# Antibody Fv variants against a HEAT repeat domain-containing protein

The target is a HEAT repeat domain-containing protein: MHDGGDYRRLAERTSNPDVLRRLAIGEYPFVWHAIADNPAAPTDLLAALAGRRQQVWNDNRLLRLLAAHPALTGEALDGLVDLVGDRLREGDRPYAAVLELARRPELSAERLLPLGRQPGASARLRRGITRALAERPDR

The starting Fv, numbered sequentially along each chain: VH: QVQLVQSGAEVKKPGASVKVSCKASGYTFTGYAMHWVRQAPGQGLEWMGYIYPFAGYTKYNEKFKGKATMTSDTSASTAYMELSSLRSDDTAVYYCARFNEETISGLDYWGQGTTVTVSS VL: DIVMTQSPSTLSASVGDRVTITCKASQSVVNKLAWYQQKPGKAPKLLISDASKLQSGVPSRFSGSGSGTEFTLTISSLQPDDFATYFCQQANIDTRTFGQGTKLEIK

Predicted structure:
């Protein structure tokens, strides 16, 4: 296993959290994406991935995958809301991550609605947040 | 300085309605949710719901759906809560309170309360 | 709904005492727990948010701790101004819930 494609395929297949931790040491964004999409990824590893930065496009995709991951819960999930808010203020436009967070019924609407008022948020994003909140199963 | 000033006490008969106002000052009104909380005589606090004026989003405690209607007038920086079909057990003090989500998760400023008395 | 249960319901104490009030949640509220003080005829006042963050202007003798399902409010040395009713509230999910209250009375 000597290139990023090999590491990515292992991150996709493995059910072993310790293998995922080792693969996360590398600097391949597509490996980080594969980890963030793996059901076996532990919460603390997912939380650590949220802080990874390379290019905005890869960063935004990573945040979307983390926001949708069922093992990202509790304080780690709440911290992702703050981090996504920071990225909006920096101009990164992580809109898909915001919408995934808005679909999470364990997050209050009141926690998510202010993301739409951040300087980086568009009118389309604001409407998307409201729609996602209205579609949540806990109505 | 943040202030929430509520309308005055109301005495109503059963079957009537009442609309309580909460005028906000000292902050950007549309940026924070406004909650409504009631307290019946000698009882604890009961959460009724909130309105988030920026998005026009409302959330009601299931107990008060159909009973309470929460609205706002952004040009007047004022939130409203209307109670319909009043009964004697709607007698309570009704508070508005601002929710601060930015650095804390709490109702950091409260109105003075509006007493609504429902009696025949 | 998340049920918030406070104990004790009533507490008698003297000036200078250390006082602890407990709030239990029927499911995890993470750290989204606030404490309020209410004096007769007055609106509640926020003391602590996010389980442990002291609100500006609240005396340092007040502190909060806990996470998940168990939380405490502590007053390290009770003052005359502290005799009041105390409420916890969870803000973890949209449907907010208060504890039933703890009345702190002078002994």
């Amino acid at each position: 296993m000597h290139d990023g494609g090999d590491y990515r395929r292992l991150a996709e297949r493995t059910s072993n959290p310790d293998v995922l931790r080792r693969l996360a040491i590398g600097e391949y964004p597509f490996v980080w994406h594969a980890i963030a999409d793996n059901p076996a990824a532990p919460t603390d590893l997912l939380a650590a991935l949220a802080g990874r930065r390379q290019q905005v496009w890869n960063d935004n995709r990573l945040l979307r995958l983390l926001a949708a991951h069922p093992a990202l819960t509790g304080e780690a999930l709440d911290g992702l809301v703050d981090l996504v808010g920071d990225r909006l203020r920096e101009g990164d436009r992580p809109y898909a991550a915001v919408l995934e967070l808005a679909r999470r019924p364990e997050l209050s609407a009141e926690r998510l609605l202010p993301l739409g008022r951040q300087p980086g948020a568009s009118a389309r994003l604001r409407r998307g947040i409201t729609r996602a909140l209205a579609e949540r199963p806990d109505r | 300085q943040v202030q929430l000033v509520q309308s005055g006490a109301e005495v109503k008969k059963p079957g009537a309605s009442v609309k309580v106002s909460c005028k906000a000052s000292g902050y950007t009104f549309t940026g924070y949710a406004m909650h409504w909380v009631r307290q019946a005589p000698g009882q604890g606090l009961e959460w009724m719901g909130y309105i988030y004026p920026f998005a026009g989003y409302t959330k009601y405690n299931e107990k008060f759906k159909g009973k309470a209607t929460m609205t706002s007038d952004t040009s007047a920086s004022t939130a409203y809560m209307e109670l319909s079909s009043l009964r004697s057990d709607d007698t309570a003090v009704y508070y508005c309170a601002r929710f601060n989500e930015e650095t804390i998760s709490g109702l950091d400023y409260w109105g003075q309360g509006t007493t609504v008395t429902v009696s025949s | 709904d998340i049920v918030m249960t406070q104990s004790p319901s009533t507490l008698s104490a003297s000036v200078g005492d250390r006082v602890t009030i407990t709030c239990k949640a029927s499911q995890s509220v993470v750290n989204k727990l606030a404490w309020y003080q209410q004096k007769p005829g007055k609106a509640p006042k926020l003391l602590i948010s996010d389980a442990s963050k002291l609100q500006s202007g609240v005396p340092s003798r007040f502190s909060g701790s806990g996470s998940g399902t168990e939380f405490t409010l502590t007053i390290s040395s009770l003052q005359p101004d502290d005799f009041a009713t105390y409420f916890c509230q969870q803000a973890n999910i949209d449907t907010r819930t208060f504890g039933q209250g703890t009345k702190l009375e002078i002994k």

All structures and binding effects described here are computed predictions, and none has been measured.

1. The first candidate has tyrosine in place of heavy Glu101, a CDR-H3 residue that rests against target Pro114. Predicted affinity is lower, and the starting design is retained. The variant cannot be placed reliably on the target, so the cause is uncertain, although the larger ring may fit poorly beside the proline.

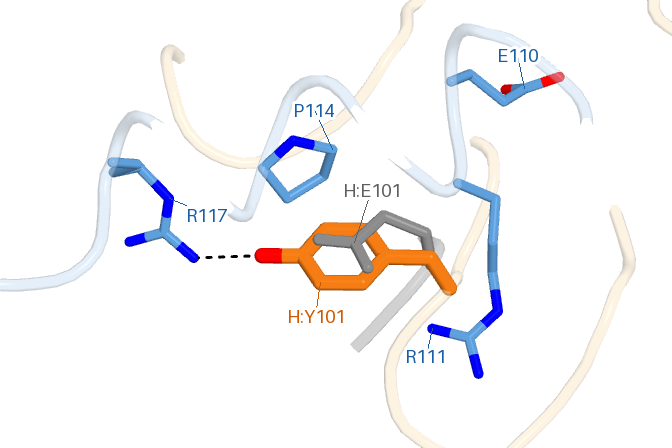
Tyrosine (orange) in place of heavy Glu101 (gray), with target Glu110, Arg111, Pro114 and Arg117 (blue). In every panel, a dashed line is a polar contact in that particular model; the text goes by what most predictions agree on, which may be fewer bonds.

2. This candidate puts tryptophan in place of heavy Glu102 in CDR-H3, which forms a salt bridge with target Arg117. The mutation is predicted to be harmful and is dropped. No dependable binding geometry emerges, but a neutral indole cannot pair charges with arginine, which may account for the loss.

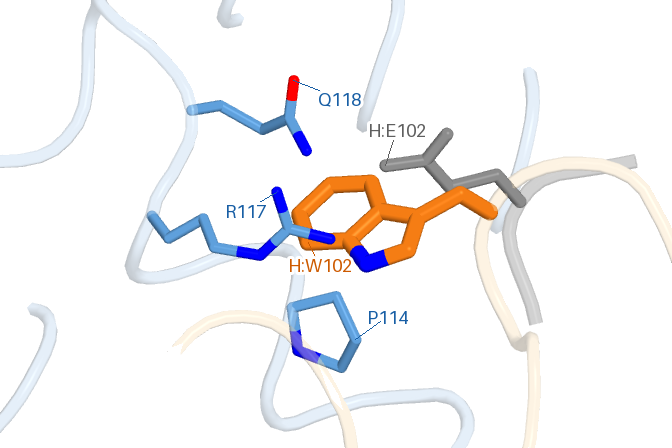
Tryptophan in place of heavy Glu102, overlaid on the earlier pose near target Pro114, Arg117 and Gln118.

3. Two mutations come together: aspartate in place of heavy Gly31 in CDR-H1, and leucine in place of light Asp94 in CDR-L3. The glycine backbone hydrogen-bonds to target Arg117. Light Asp94 lies against target Ser108 and Ala109, hydrogen-bonds to the latter's backbone and forms a salt bridge with target Arg136. The pair lowers predicted affinity, and neither is kept. The new contacts are unresolved. Leucine cannot reproduce the aspartate's polar interactions, but either mutation could be responsible.

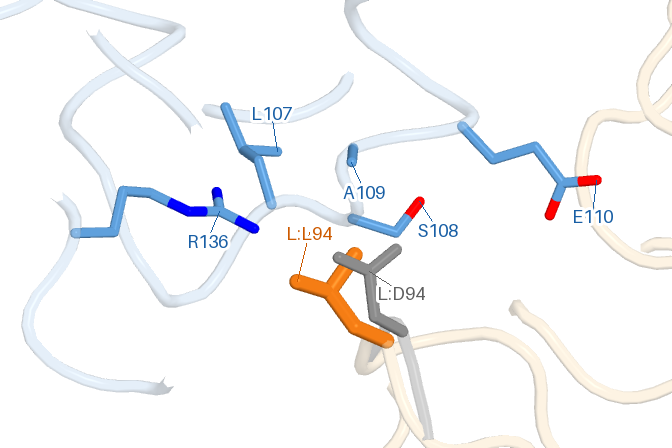
Leucine in place of light Asp94, overlaid on the earlier pose near target Ser108, Ala109 and Arg136.

4. Aspartate is tested in place of light Asn31, a CDR-L1 residue that only grazes target Glu75. Predicted affinity is lower, so the asparagine stays. The modelled complex is unreliable, but repulsion between the added carboxylate and the target glutamate is a plausible cause.

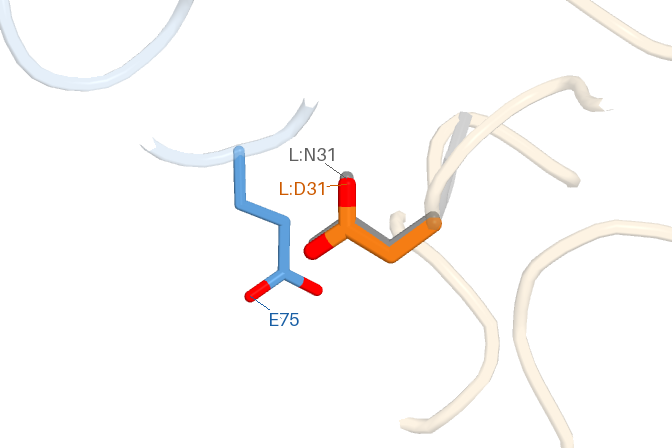
Aspartate in place of light Asn31, overlaid on the earlier pose near target Glu75.

5. This candidate has proline in place of light Arg96, the CDR-L3 residue that makes a salt bridge with target Glu110. The change is predicted to be harmful and is set aside. How the variant sits on the target is unclear. Proline removes the positive charge and restricts the loop backbone, and either effect could contribute.

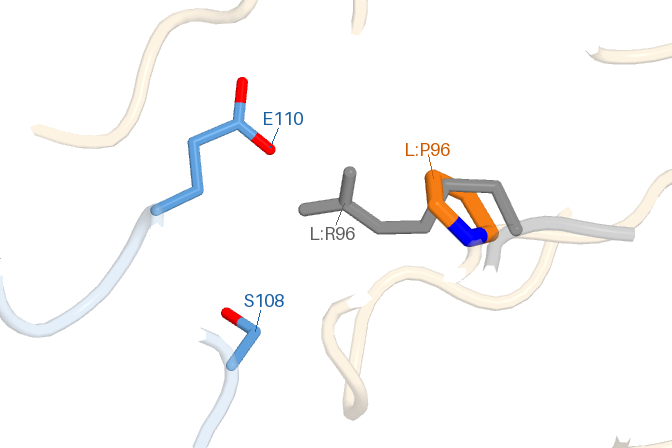
Proline in place of light Arg96, overlaid on the earlier pose near target Ser108 and Glu110.

6. Phenylalanine in place of heavy Tyr57 is combined with valine in place of light Asp94. The CDR-H2 tyrosine covers a nonpolar patch of target Ala109, Leu113 and Leu133, while the aspartate engages target Ser108, Ala109 and Arg136. Predicted affinity is lower, and both mutations are discarded. With no trustworthy structure and two simultaneous changes, loss of the hydroxyl cannot be weighed against loss of the carboxylate.

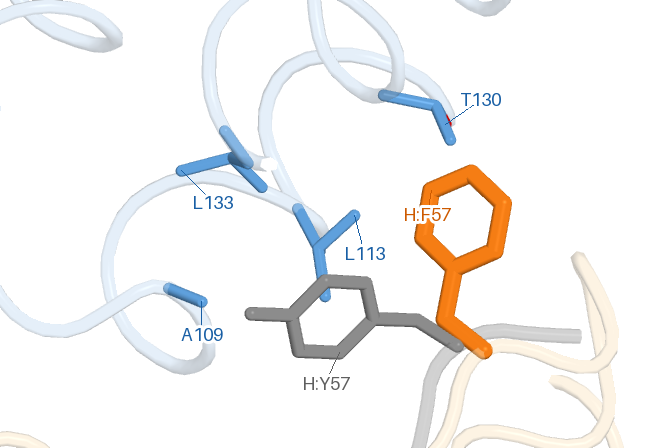
Phenylalanine in place of heavy Tyr57, overlaid on the earlier pose near target Ala109, Leu113 and Leu133.

7. Here serine stands in place of heavy Phe99 in CDR-H3, and tyrosine in place of light Lys32 in CDR-L1. The phenylalanine leans on target Glu110. The lysine forms a salt bridge with target Asp78 but also lies near the like-charged target Arg111. The combination is predicted to be harmful and is not retained. Its contacts cannot be assigned. Lost ring packing, the lost salt bridge or both may outweigh any relief from repulsion.

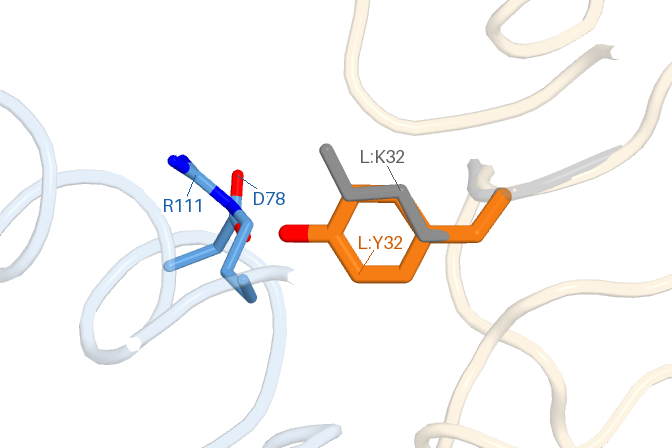
Tyrosine in place of light Lys32, overlaid on the earlier pose near target Asp78 and Arg111.

8. Tyrosine is tested alone in place of light Asp94, which touches target Ser108 and bonds to the target's Ala109 backbone and Arg136. Predicted affinity is lower, leaving the starting Fv as the best design so far. The tyrosine's placement is uncertain. This single mutation suggests that a short acidic side chain suits the site better than a bulky ring, and the loss of that acid may also have mattered in candidates 3 and 6.

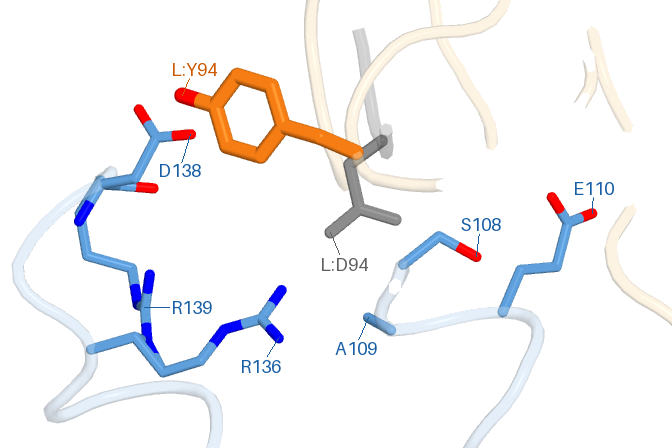
Tyrosine in place of light Asp94, overlaid on the earlier pose near target Ser108, Ala109 and Arg136.

9. This candidate has valine in place of heavy Tyr52, a CDR-H2 residue that lies against target Leu113 and Pro114 and hydrogen-bonds to target Arg117. Predicted affinity is higher, and the variant becomes the best design so far. Valine gives up the hydrogen bond and fits against target Glu110 and Leu113. Heavy Phe54 and Ala55 now reach target Leu113, and heavy Ile104 meets target Arg111. In exchange, heavy His35, Phe54 and Tyr57 lose packing with target Glu110, Arg126 and Leu133, respectively. The smaller side chain probably lets the loop settle more closely around target Leu113.

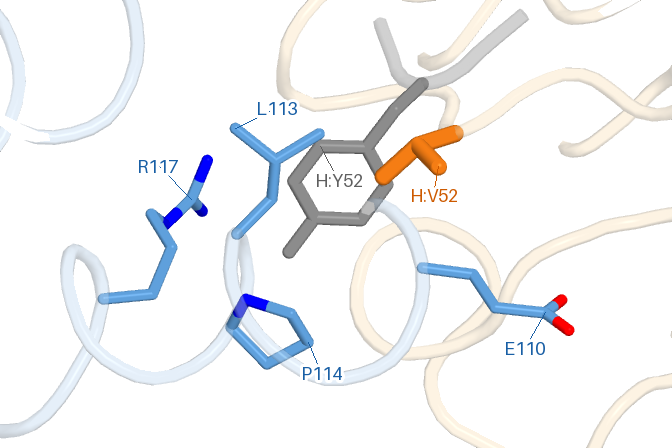
Valine in place of heavy Tyr52, with target Glu110, Leu113, Pro114 and Arg117.

10. Leucine in place of heavy Tyr57 is paired with glutamine in place of light Ile93 in CDR-L3. The tyrosine now contacts target Ala109 and Leu113, whereas the isoleucine just brushes target Arg139. Predicted affinity is much lower, so candidate 9 stands. The modelling yields no clear arrangement of the complex. Leucine may cover the nonpolar patch less well than a flat ring, but its effect is not separated from the glutamine's.

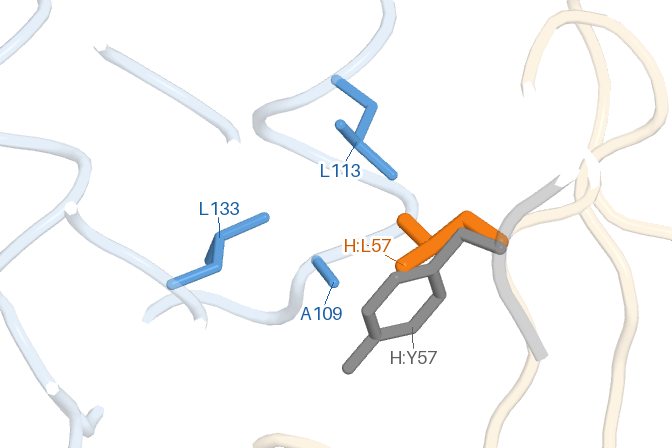
Leucine in place of heavy Tyr57, overlaid on the earlier pose near target Ala109, Leu113 and Leu133.

11. Threonine is tested in place of heavy Gly31, which has no persistent target contact in the best design so far. The mutation is predicted to be very helpful and is carried forward with heavy Val52. Threonine sits against target Pro114 and Arg117 and hydrogen-bonds to the arginine. Heavy Tyr32 also gains contact with target Pro114, as does heavy Phe99 with target Arg111. A small side chain bearing both a methyl and a hydroxyl probably fills space that glycine leaves empty, and it may also steady CDR-H1.

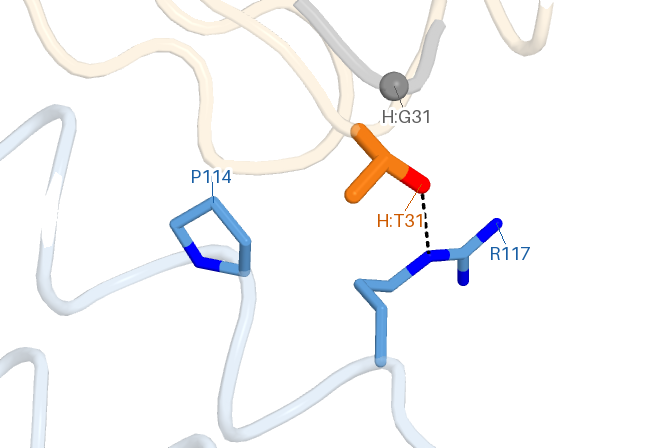
Threonine in place of heavy Gly31, with target Pro114 and Arg117.

12. This candidate carries tyrosine in place of both light Ile93 and light Asp94. At this stage the isoleucine makes only marginal contact with target Pro105 and Ser108, and the aspartate rests on that serine. Predicted affinity is far lower, and candidate 11 is retained. Neither ring can be located with confidence. Tyrosine at light position 94 is already unfavorable alone in candidate 8, and a second large ring may crowd CDR-L3 further.

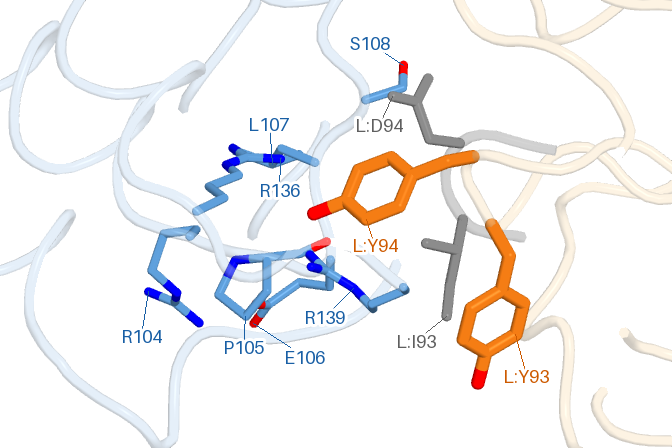
Tyrosines in place of light Ile93 and Asp94, overlaid on the earlier pose near target Pro105, Ser108 and Arg136.

13. Tyrosine in place of heavy Phe54 accompanies arginine in place of light Ile93. The CDR-H2 phenylalanine contacts target Leu113 and Arg117, while the isoleucine skims target Pro105 and Ser108. The pair gives higher predicted affinity, and both mutations are kept. Tyrosine preserves the ring's contacts, reaches target Arg126 and adds a hydrogen bond to the backbone of target Leu113. Light Arg93 only grazes target Pro105, Glu106 and Ser108. The added hydrogen bond is a plausible contributor, but neither mutation is tested alone.

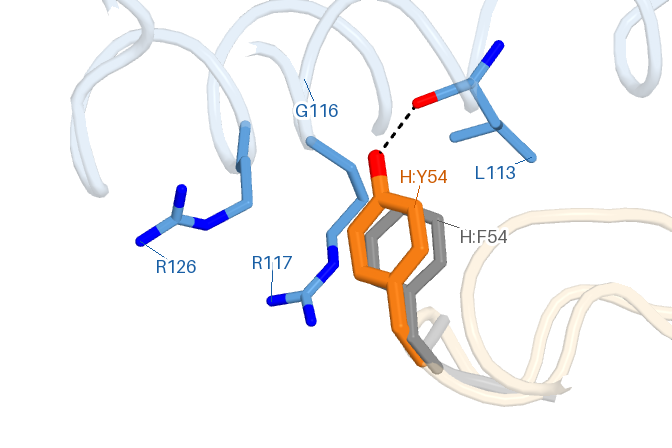
Tyrosine in place of heavy Phe54, with target Leu113, Gly116, Arg117 and Arg126.

14. Lysine is tested in place of heavy Tyr50, a CDR-H2 residue that lies along target Glu110 and hydrogen-bonds to its backbone. The mutation is predicted to be very harmful and is rejected. Lysine still touches the glutamate and forms a salt bridge with it, but the backbone bond disappears and the Fv shifts. Heavy Lys65 and Glu101 gain salt bridges with target Asp138 and Arg117, respectively, and light Val30 meets target Glu75. Meanwhile heavy Thr31 and Tyr32 leave target Pro114, and heavy Val52 leaves target Glu110. The new charge pairs apparently do not compensate for the close fit that the tyrosine supports.

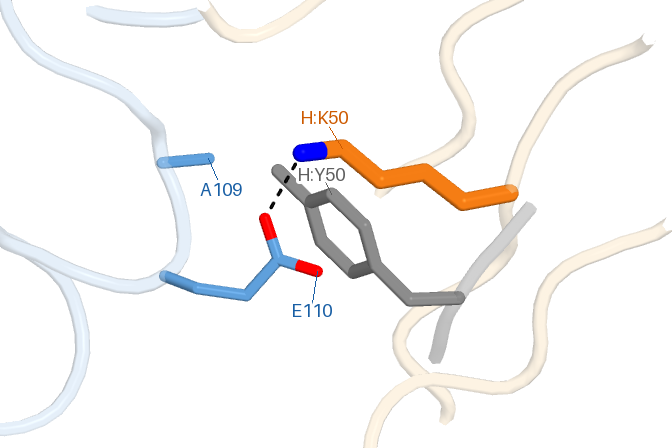
Lysine in place of heavy Tyr50, with target Ala109 and Glu110.

Candidate 13 is the best design overall, with much higher predicted affinity than the starting Fv. It combines heavy Thr31, Val52 and Tyr54 with light Arg93.

Its sequence: VH: QVQLVQSGAEVKKPGASVKVSCKASGYTFTTYAMHWVRQAPGQGLEWMGYIVPYAGYTKYNEKFKGKATMTSDTSASTAYMELSSLRSDDTAVYYCARFNEETISGLDYWGQGTTVTVSS VL: DIVMTQSPSTLSASVGDRVTITCKASQSVVNKLAWYQQKPGKAPKLLISDASKLQSGVPSRFSGSGSGTEFTLTISSLQPDDFATYFCQQANRDTRTFGQGTKLEIK

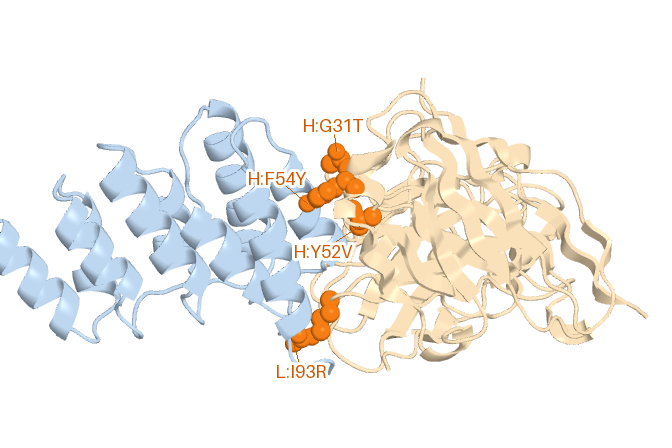
The whole final complex, with the target pale blue, the binder pale orange and the side chains that differ from the start as orange spheres.

The predictions favor a binder that surrounds target Glu110 and fits closely over target Leu113, Pro114 and Arg117. The glutamate takes a positive charge from light Arg96, hydrogen bonds from heavy His35 and Tyr50, and ring packing from heavy Tyr50 and Phe99. Around target Leu113, the preferred arrangement is a compact nonpolar residue at heavy position 52 with tyrosines at heavy 54 and 57. Target Pro114 and Arg117 suit a small, branched polar side chain at heavy 31. On the light chain, Asp94 supplies a short acid for the backbone of target Ala109, Lys32 a positive charge for target Asp78, and Asn31 a neutral hydrogen-bonding partner for target Glu75.

The predictions disfavor large aromatics in place of the acids at heavy 101, heavy 102 and light 94, a negative charge at light 31, and proline at light 96. They also argue against trading the ring of heavy Tyr50 for lysine, even though that adds salt bridges.